# Fitting a minibinder to a core-binding domain

A surface that mixes greasy and polar groups poses a chemical problem: a binder must cover the former without stranding the latter away from water. Here that surface belonged to a core-binding (CB) domain-containing protein from Actinomycetes. All structures and binding outcomes below were computed, not measured.

Target: MVGDEYYPDHLLPVIREQEVRYRRFAELREQVLLEYGYNTARAYWGDLEDVFRWAVERDKDVLALTEKDVKQYIALLRRRKYSHNTIRRHVTTLRKLYDELISRGHRNDNPAKRVIVTSVATKPNAV

Starting 64-residue minibinder: MSDRELARKSVEIALSIGEAAYEKAREENEDDEDPEEVERIAQEAADDAFRDTLKLIAEILANQ

This is the structural model for those sequences.
């Protein structure tokens, strides 16, 4: 029996797929966080949980995001009014996630590598 | 606790244990006159406890 909840049969395949994606994400998350101290790991953990939830909501595999997906996620963070430094930390966390995937041979590109978060709204990129 | 629940809570558990190690180290050194050294000791204790716990949980789950 699984906890206190029962799921209708037609939802079981969807729930099982999300569980598989979560288990793969959780394994990678732990390996990433083991390289850092307590305070850094707490912050990166929050960032990773947030992007995983976003990916689930969009029916995406967080480990398979494209650069376009990452830019969409960053745009959401801006709409949430997160500070520049908070958004930069999220981008840094994403880069570390995908660097770990690359190091494991699961992927050959980092979709967050070229994403830039500017702190100054000097000019909407006509600048 | 099931393996599934442990995987879901692994980081939370390790962070909670790290926090407890931080507080214990602060209390054990509260009479030290060097607050920067006390903070360094407490941060190191938290880091060690966090990493050791998370690594142990990962090993438990891998040995299924």
């Amino acid at each position: 029996m699984v906890g206190d909840e029962y799921y209708p049969d037609h939802l079981l395949p969807v729930i099982r797929e999300q569980e598989v994606r979560y288990r793969r994400f959780a394994e990678l998350r732990e390996q990433v966080l083991l390289e850092y101290g307590y305070n850094t790991a707490r912050a990166y953990w929050g960032d990773l949980e947030d992007v995983f939830r976003w990916a689930v909501e969009r029916d995406k595999d967080v480990l398979a995001l494209t650069e376009k997906d990452v830019k969409q996620y960053i745009a959401l963070l801006r709409r949430r009014k997160y500070s520049h430094n908070t958004i930069r930390r999220h981008v840094t966390t994403l880069r570390k996630l995908y660097d770990e995937l690359i190091s494991r041979g699961h992927r050959n590109d980092n979709p967050a590598k070229r994403v830039i978060v500017t702190s100054v709204a000097t000019k909407p990129n006509a600048v | 606790m099931s393996d599934r629940e442990l995987a879901r809570k692994s980081v939370e558990i390790a962070l909670s244990i790290g926090e407890a190690a931080y507080e214990k180290a602060r209390e054990e050194n509260e009479d030290d006159e060097d607050p920067e050294e006390v903070e360094r000791i407490a941060q190191e204790a938290a880091d060690d406890a966090f990493r050791d716990t998370l690594k142990l949980i990962a090993e438990i789950l891998a040995n299924q």

The target offered two helical stretches, one bearing Glu30, Leu33 and Leu34, the other Tyr38, Asn39, Ala41, Arg42 and Trp45, joined by a loop from Glu35 to Gly37. The binder met them with two helices. Each mutant was built on the best design so far and compared with it. Substitutions always refer to the binder.

## R4E, V11N and L54I

Binder Arg4 formed a salt bridge with target Glu19, Val11 rested on target Arg29, Leu33 and Trp45, and Leu54 on target Glu30 and Leu34. Modelling suggested that these substitutions greatly hindered recognition. No reliable pose emerged. Charge reversal or a polar amide on a greasy patch could have been responsible, but neither was tested alone.

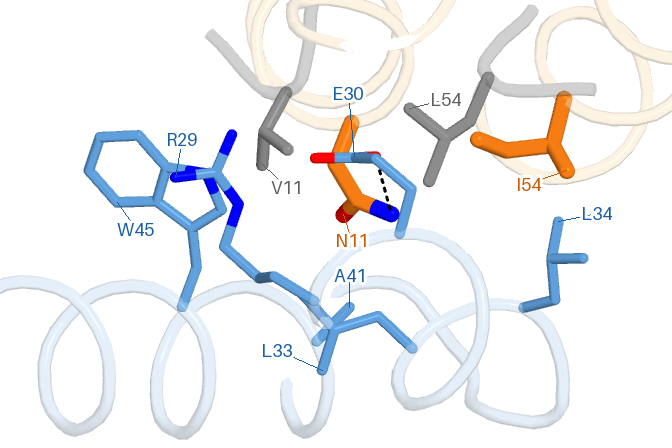
V11N and L54I near target Leu33, Leu34 and Trp45, with old side chains gray, new ones orange and target residues blue. These views use one predicted model apiece and draw its polar contacts as dashes; the description keeps to bonds found in a majority of the models.

## A7K

The backbone of binder Ala7 hydrogen-bonded to target Arg29. Lysine rendered the binder far less sticky in the prediction, leaving its placement uncertain. In this pose, a long cationic chain may have fitted poorly so near an arginine.

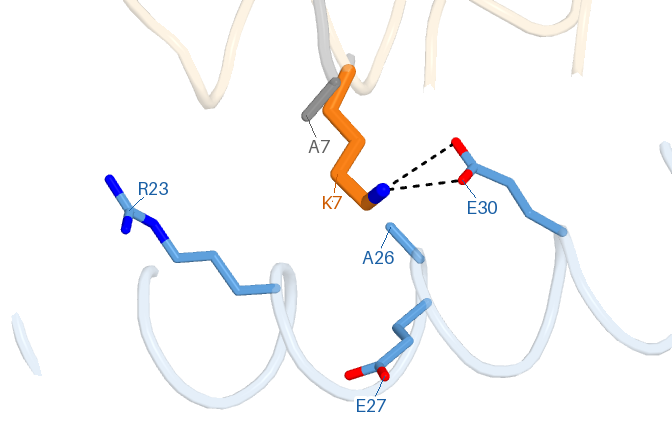
A7K beside target Arg23, Ala26, Glu27 and Glu30.

## V11F

Binder Val11 nestled against target Arg29, Leu33 and Trp45. With phenylalanine there, the binder was predicted to hold on much more loosely, and no convincing complex formed. The ring was greasy but probably too large for the space.

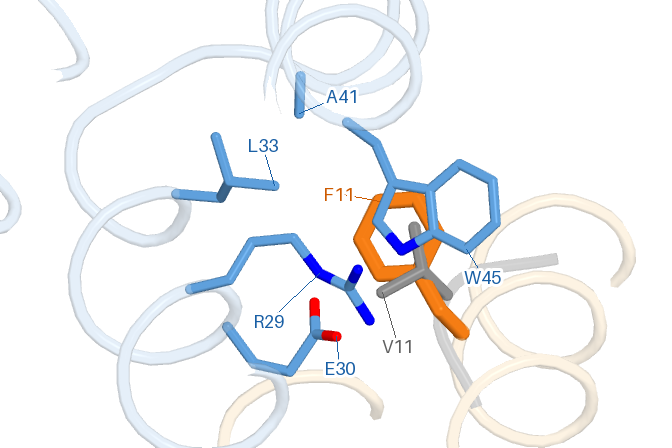
V11F among target Arg29, Leu33 and Trp45.

## L15I

Binder Leu15 lay against target Tyr38, Arg42 and Trp45. Isoleucine hurt computed binding. It kept Arg42 and Trp45 but lost Tyr38, while binder Arg4 lost its salt bridge and Gln43 its hydrogen bond to target Asn39. Branching nearer the backbone apparently spoiled the fit.

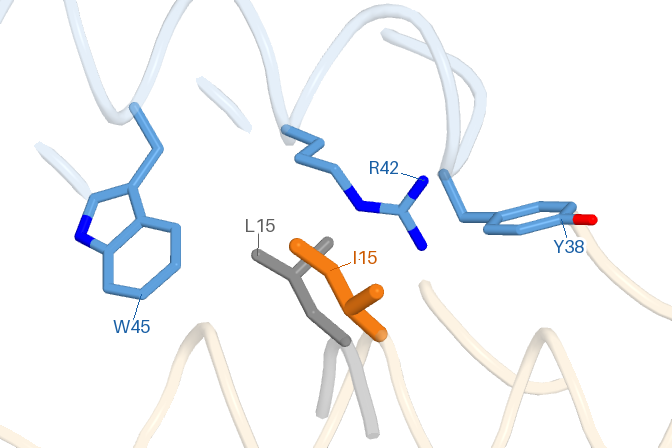
L15I with target Tyr38, Arg42 and Trp45.

## D32N

Binder Asp32 sat in a loop without lasting target contact. The model suggested that asparagine left recognition essentially unchanged. It made no lasting contact either, so this charge probably mattered little. The substitution was not kept.

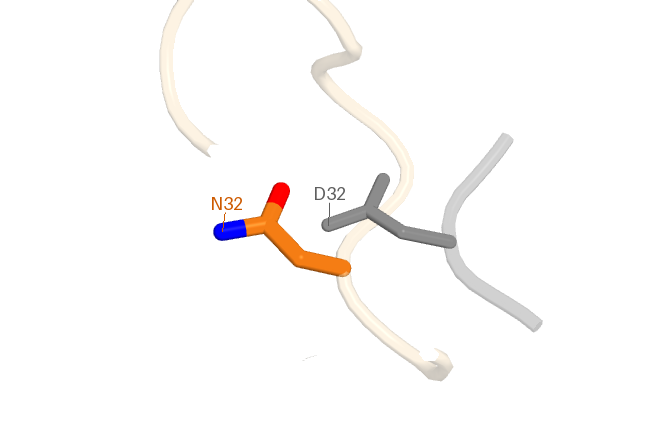
D32N, with no target residue near enough to draw.

## A7E and A46W

Binder Ala7 bonded through its backbone to target Arg29, and Ala46, on the second helix, lay against target Tyr38. The pair made the modelled binder far less sticky, with no dependable pose. Both substitutions added bulk at close contacts, and either could have caused crowding.

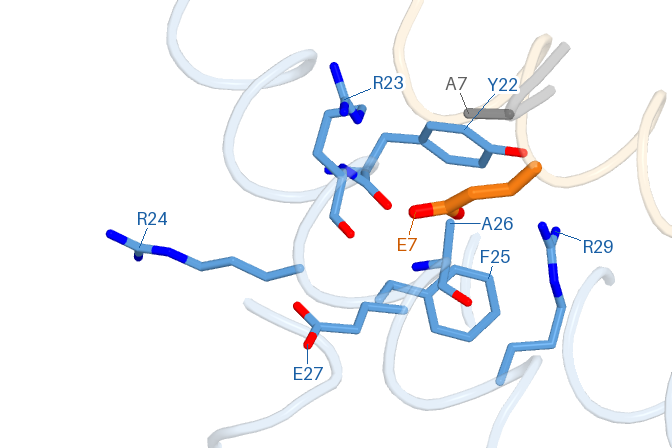
A7E overlaid on the earlier pose, near target Ala26, Glu27 and Arg29.

## E12Y and L15W

Binder Glu12 and Leu15 both touched target Trp45, with Leu15 also reaching Tyr38 and Arg42. After these substitutions, the predicted grip was much looser and the binder could not be placed reliably. The new rings may have overfilled an already aromatic site.

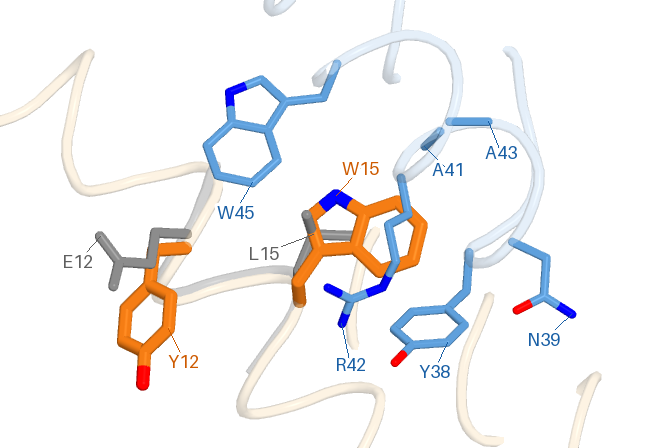
L15W and E12Y overlaid on the earlier pose, near target Tyr38, Arg42 and Trp45.

## V11Q and K55L

Binder Val11 covered target Arg29, Leu33 and Trp45, whereas Lys55 only grazed target Leu34. This pair badly hurt computed binding and gave no trustworthy pose. Although not tested alone, glutamine fitted a pattern in which position 11 seemed to need something small and nonpolar.

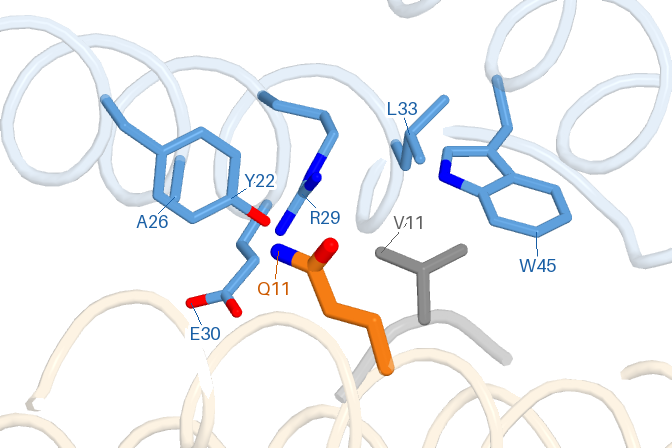
V11Q overlaid on the earlier pose, near target Arg29, Leu33 and Trp45.

## F50H

Binder Phe50, on the second helix, leaned on target Tyr38 and Ala41. The model suggested that histidine enhanced recognition, and this mutant became the best design so far. His50 hydrogen-bonded to the backbone of target Tyr36 and lay against Gly37 and Tyr38. A smaller ring with polar nitrogens plausibly suited the loop's exposed backbone.

The pose also shifted. Binder Val11 gained packing and a backbone hydrogen bond with target Glu30, and Leu15 reached target Ala41. Binder Arg4, Ala7 and Arg8 gave up their contacts with target Glu19, Arg29 and Tyr22, respectively.

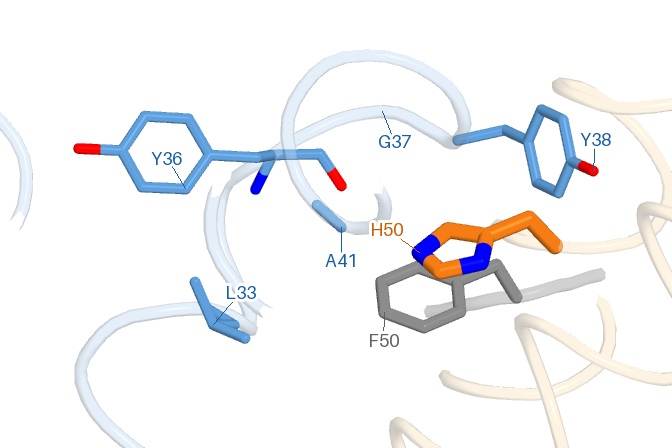
F50H beside target Tyr36, Gly37, Tyr38 and Ala41.

## K9H and E30K

Neither binder Lys9, on the first helix, nor the binder's own Glu30, in a loop, had a persistent target contact. The substitutions made the binder stickier in the prediction, and both were carried forward. His9 brushed target Glu30, while Lys30 found no steady partner. These contacts did not explain the gain.

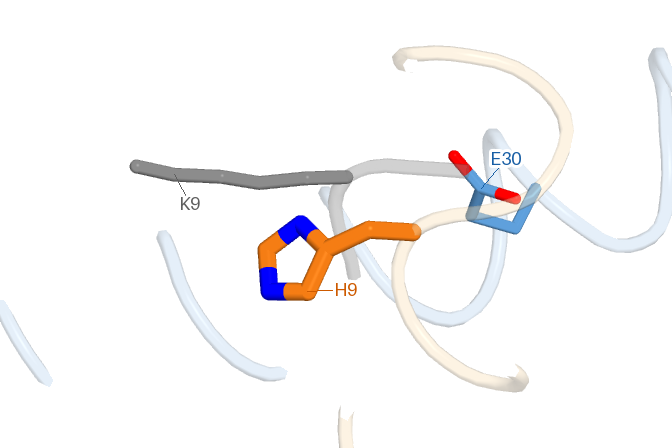
K9H near target Glu30.

## G18D and Q43S

Binder Gly18 skimmed target Tyr38, and Gln43 hydrogen-bonded to target Asn39. This mutant was predicted to hold on much more loosely and had no credible pose. Aspartate may have crowded the tyrosine, or serine may have fallen short of Asn39.

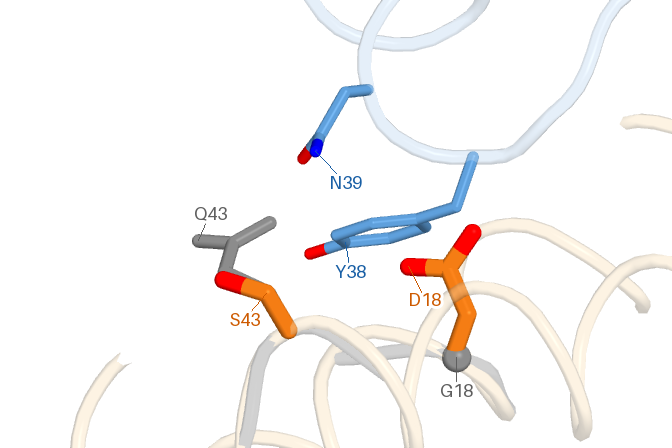
Q43S and G18D overlaid on the earlier pose, near target Tyr38 and Asn39.

## R8Y and E19L

Binder Arg8 lightly touched target Arg23 and Glu30, and binder Glu19 did likewise with target Tyr38 and Arg42. The substitutions severely hurt computed binding, leaving no well-defined complex. Both made the interface rim greasier, but such faint original contacts did not account for the loss.

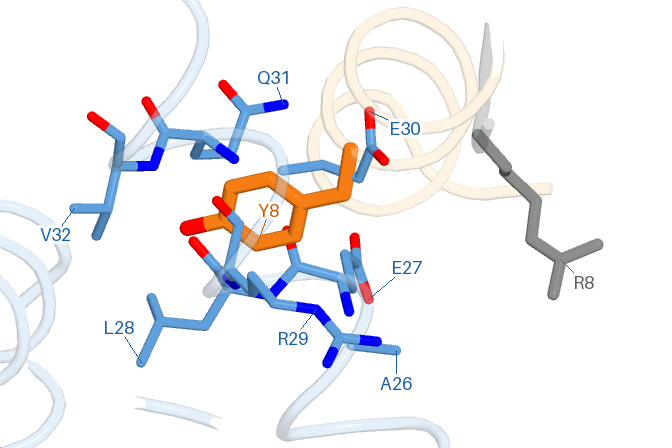
R8Y overlaid on the earlier pose, near target Ala26, Glu27 and Glu30.

## E12K

Binder Glu12 lay on target Trp45 and hydrogen-bonded through its backbone to target Glu30. The model suggested that lysine hindered recognition. Both contacts survived, so they offered no explanation. Perhaps the positive charge was unwelcome on a surface that included target Arg42.

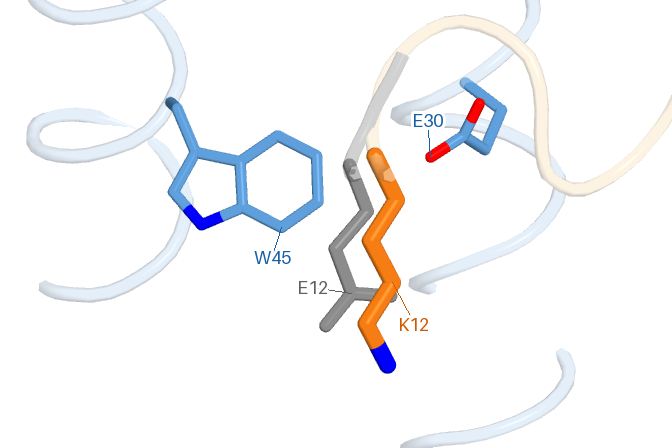
E12K with target Glu30 and Trp45.

## A7K, E19K and Q43D

Binder Ala7 now just reached target Glu30, Glu19 grazed target Tyr38 and Arg42, and Gln43 bonded to target Asn39. Together the substitutions rendered the modelled binder stickier, and all were kept. Lys7 brushed Glu30, Lys19 brushed only Tyr38, and Asp43 preserved the Asn39 bond.

A carboxylate accepts hydrogen bonds well, but no single substitution could be credited. A7K, so damaging alone earlier, may have been accommodated because the shifted pose had drawn position 7 away from target Arg29.

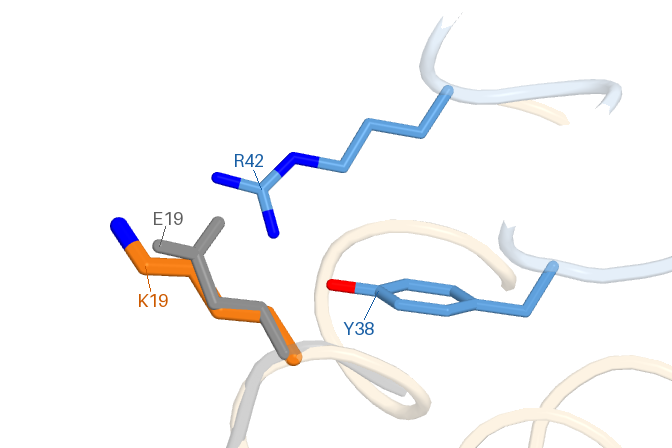
E19K near target Tyr38 and Arg42.

## R8Q

Binder Arg8 made only glancing contact with target Glu30. With glutamine, the binder was expected to hold on about as tightly as the best design so far. Gln8 skimmed target Glu27 and Glu30, suggesting that this edge position did not need its charge. Arg8 was retained.

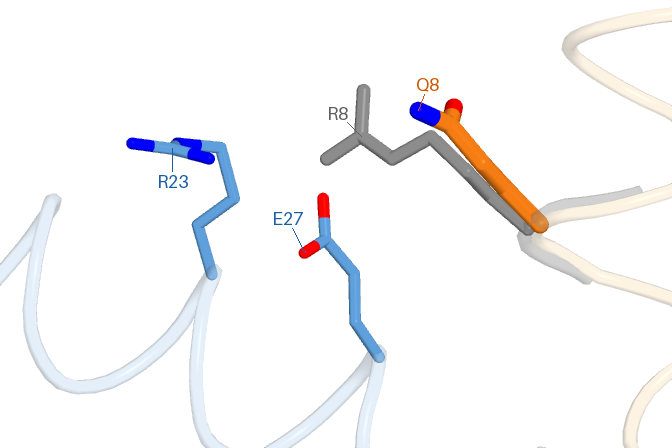
R8Q near target Arg23 and Glu27.

## E12Y, L15I and L54M

Binder Glu12 engaged target Glu30 and Trp45, Leu15 covered target Tyr38, Ala41, Arg42 and Trp45, and Leu54 grazed target Leu34 and Tyr36. The combination hurt computed binding. Tyr12 lost the Glu30 bond, and Ile15 again missed Tyr38. Met54 settled against Leu34, but binder Val11 lost that contact. Binder Arg8 met target Ala26 and Glu27 while nearing the like-charged Arg23. The new packing apparently did not repay the losses.

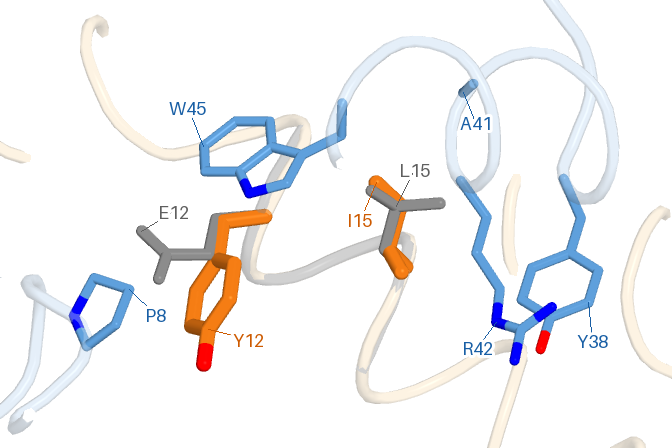
L15I and E12Y near target Tyr38, Arg42 and Trp45, with the old binder overlaid on the new pose.

## E12K, K19E and D43N

Binder Glu12 contacted target Glu30 and Trp45, Lys19 brushed target Tyr38, and Asp43 bonded to target Asn39. The model suggested that these substitutions hindered recognition. Positions 19 and 43 kept their contacts, but Lys12 lost the Glu30 bond and binder Arg8 approached target Arg23. E12K was a likely contributor, having lowered predicted binding on its own.

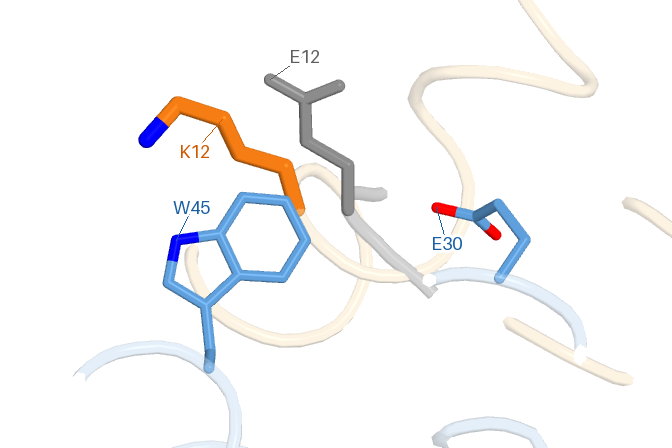
E12K beside target Glu30 and Trp45.

## S10D, E12D and L15P

The backbones of binder Ser10 and Glu12 bonded to target Glu30, while Glu12 and Leu15 shared target Trp45. This mutant was far less sticky in the prediction, with no reliable placement. Proline could have disrupted the first helix, and Asp10 could have repelled Glu30.

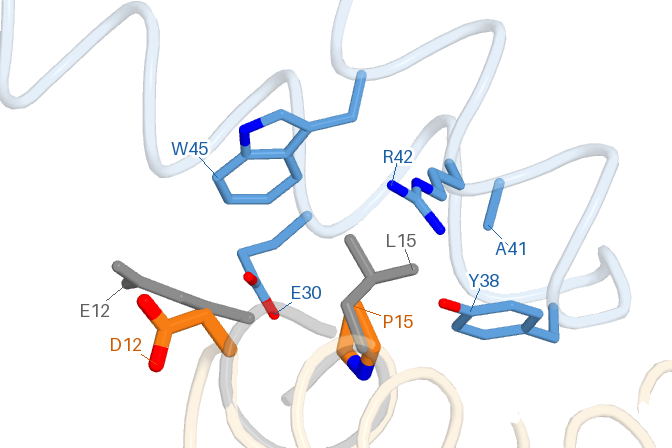
L15P and E12D overlaid on the earlier pose, near target Glu30, Tyr38 and Trp45.

## H50R and R51K

Binder His50 bonded to the backbone of target Tyr36 and lay on Gly37 and Tyr38, while Arg51 skimmed target Glu35 and Gly37. After these substitutions, the modelled hold was much looser and no clear pose remained. Arginine probably could not reproduce histidine's compact fit, though R51K may have contributed.

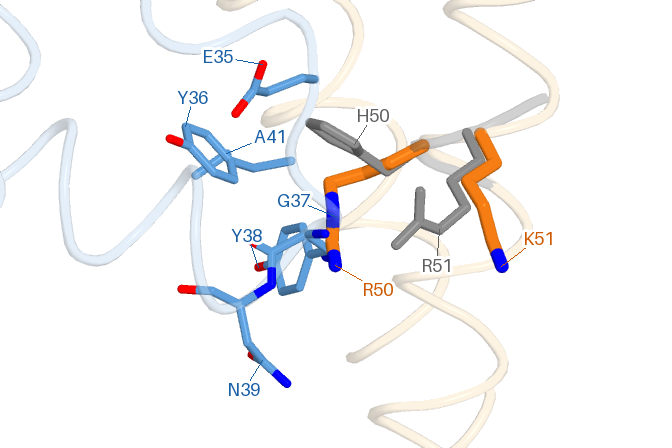
H50R and R51K overlaid on the earlier pose, near target Tyr36, Gly37 and Tyr38.

## The final design

The best design overall carried A7K, K9H, E19K, E30K, Q43D and F50H. It was predicted to bind far better than the start, with a confidently modelled interface.

Final sequence: MSDRELKRHSVEIALSIGKAAYEKAREENKDDEDPEEVERIADEAADDAHRDTLKLIAEILANQ

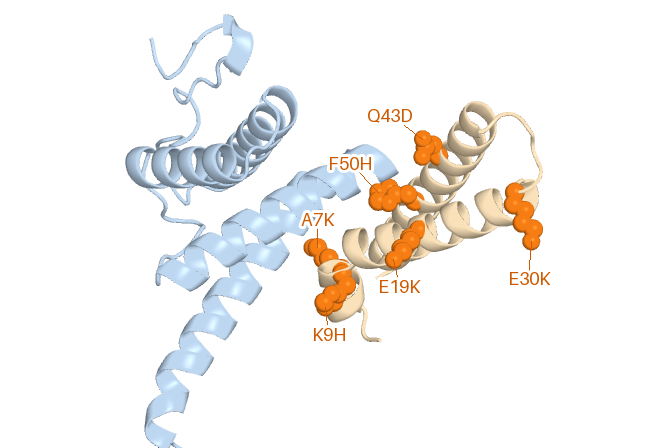
The final complex, with the target pale blue, the binder pale orange and side chains that differ from the start as orange spheres.

## What this target wants

On the binder's first helix, the predictions favored modest, well-shaped hydrophobic side chains: Val11 against target Leu33, Leu34 and Trp45, and Leu15 across target Tyr38, Ala41, Arg42 and Trp45. The backbone of binder residues 10 to 12 hydrogen-bonded to target Glu30, and glutamate was preferred over lysine at binder position 12, beside Trp45.

On the second helix, they favored a small polar ring, His50, against the target loop. Binder Ala46 sat against target Tyr38, Asp47 bonded to that residue's backbone, and Asp43 supplied a partner for target Asn39, although these were never varied alone.

The predictions argued against phenylalanine at binder position 11, isoleucine at 15 and lysine at 12. Evidence from combined substitutions also discouraged polar residues at 11, tryptophan at 15 or 46, proline at 15 and arginine at 50. Overall, they favored close fit and matched hydrogen bonds over added hydrophobic bulk.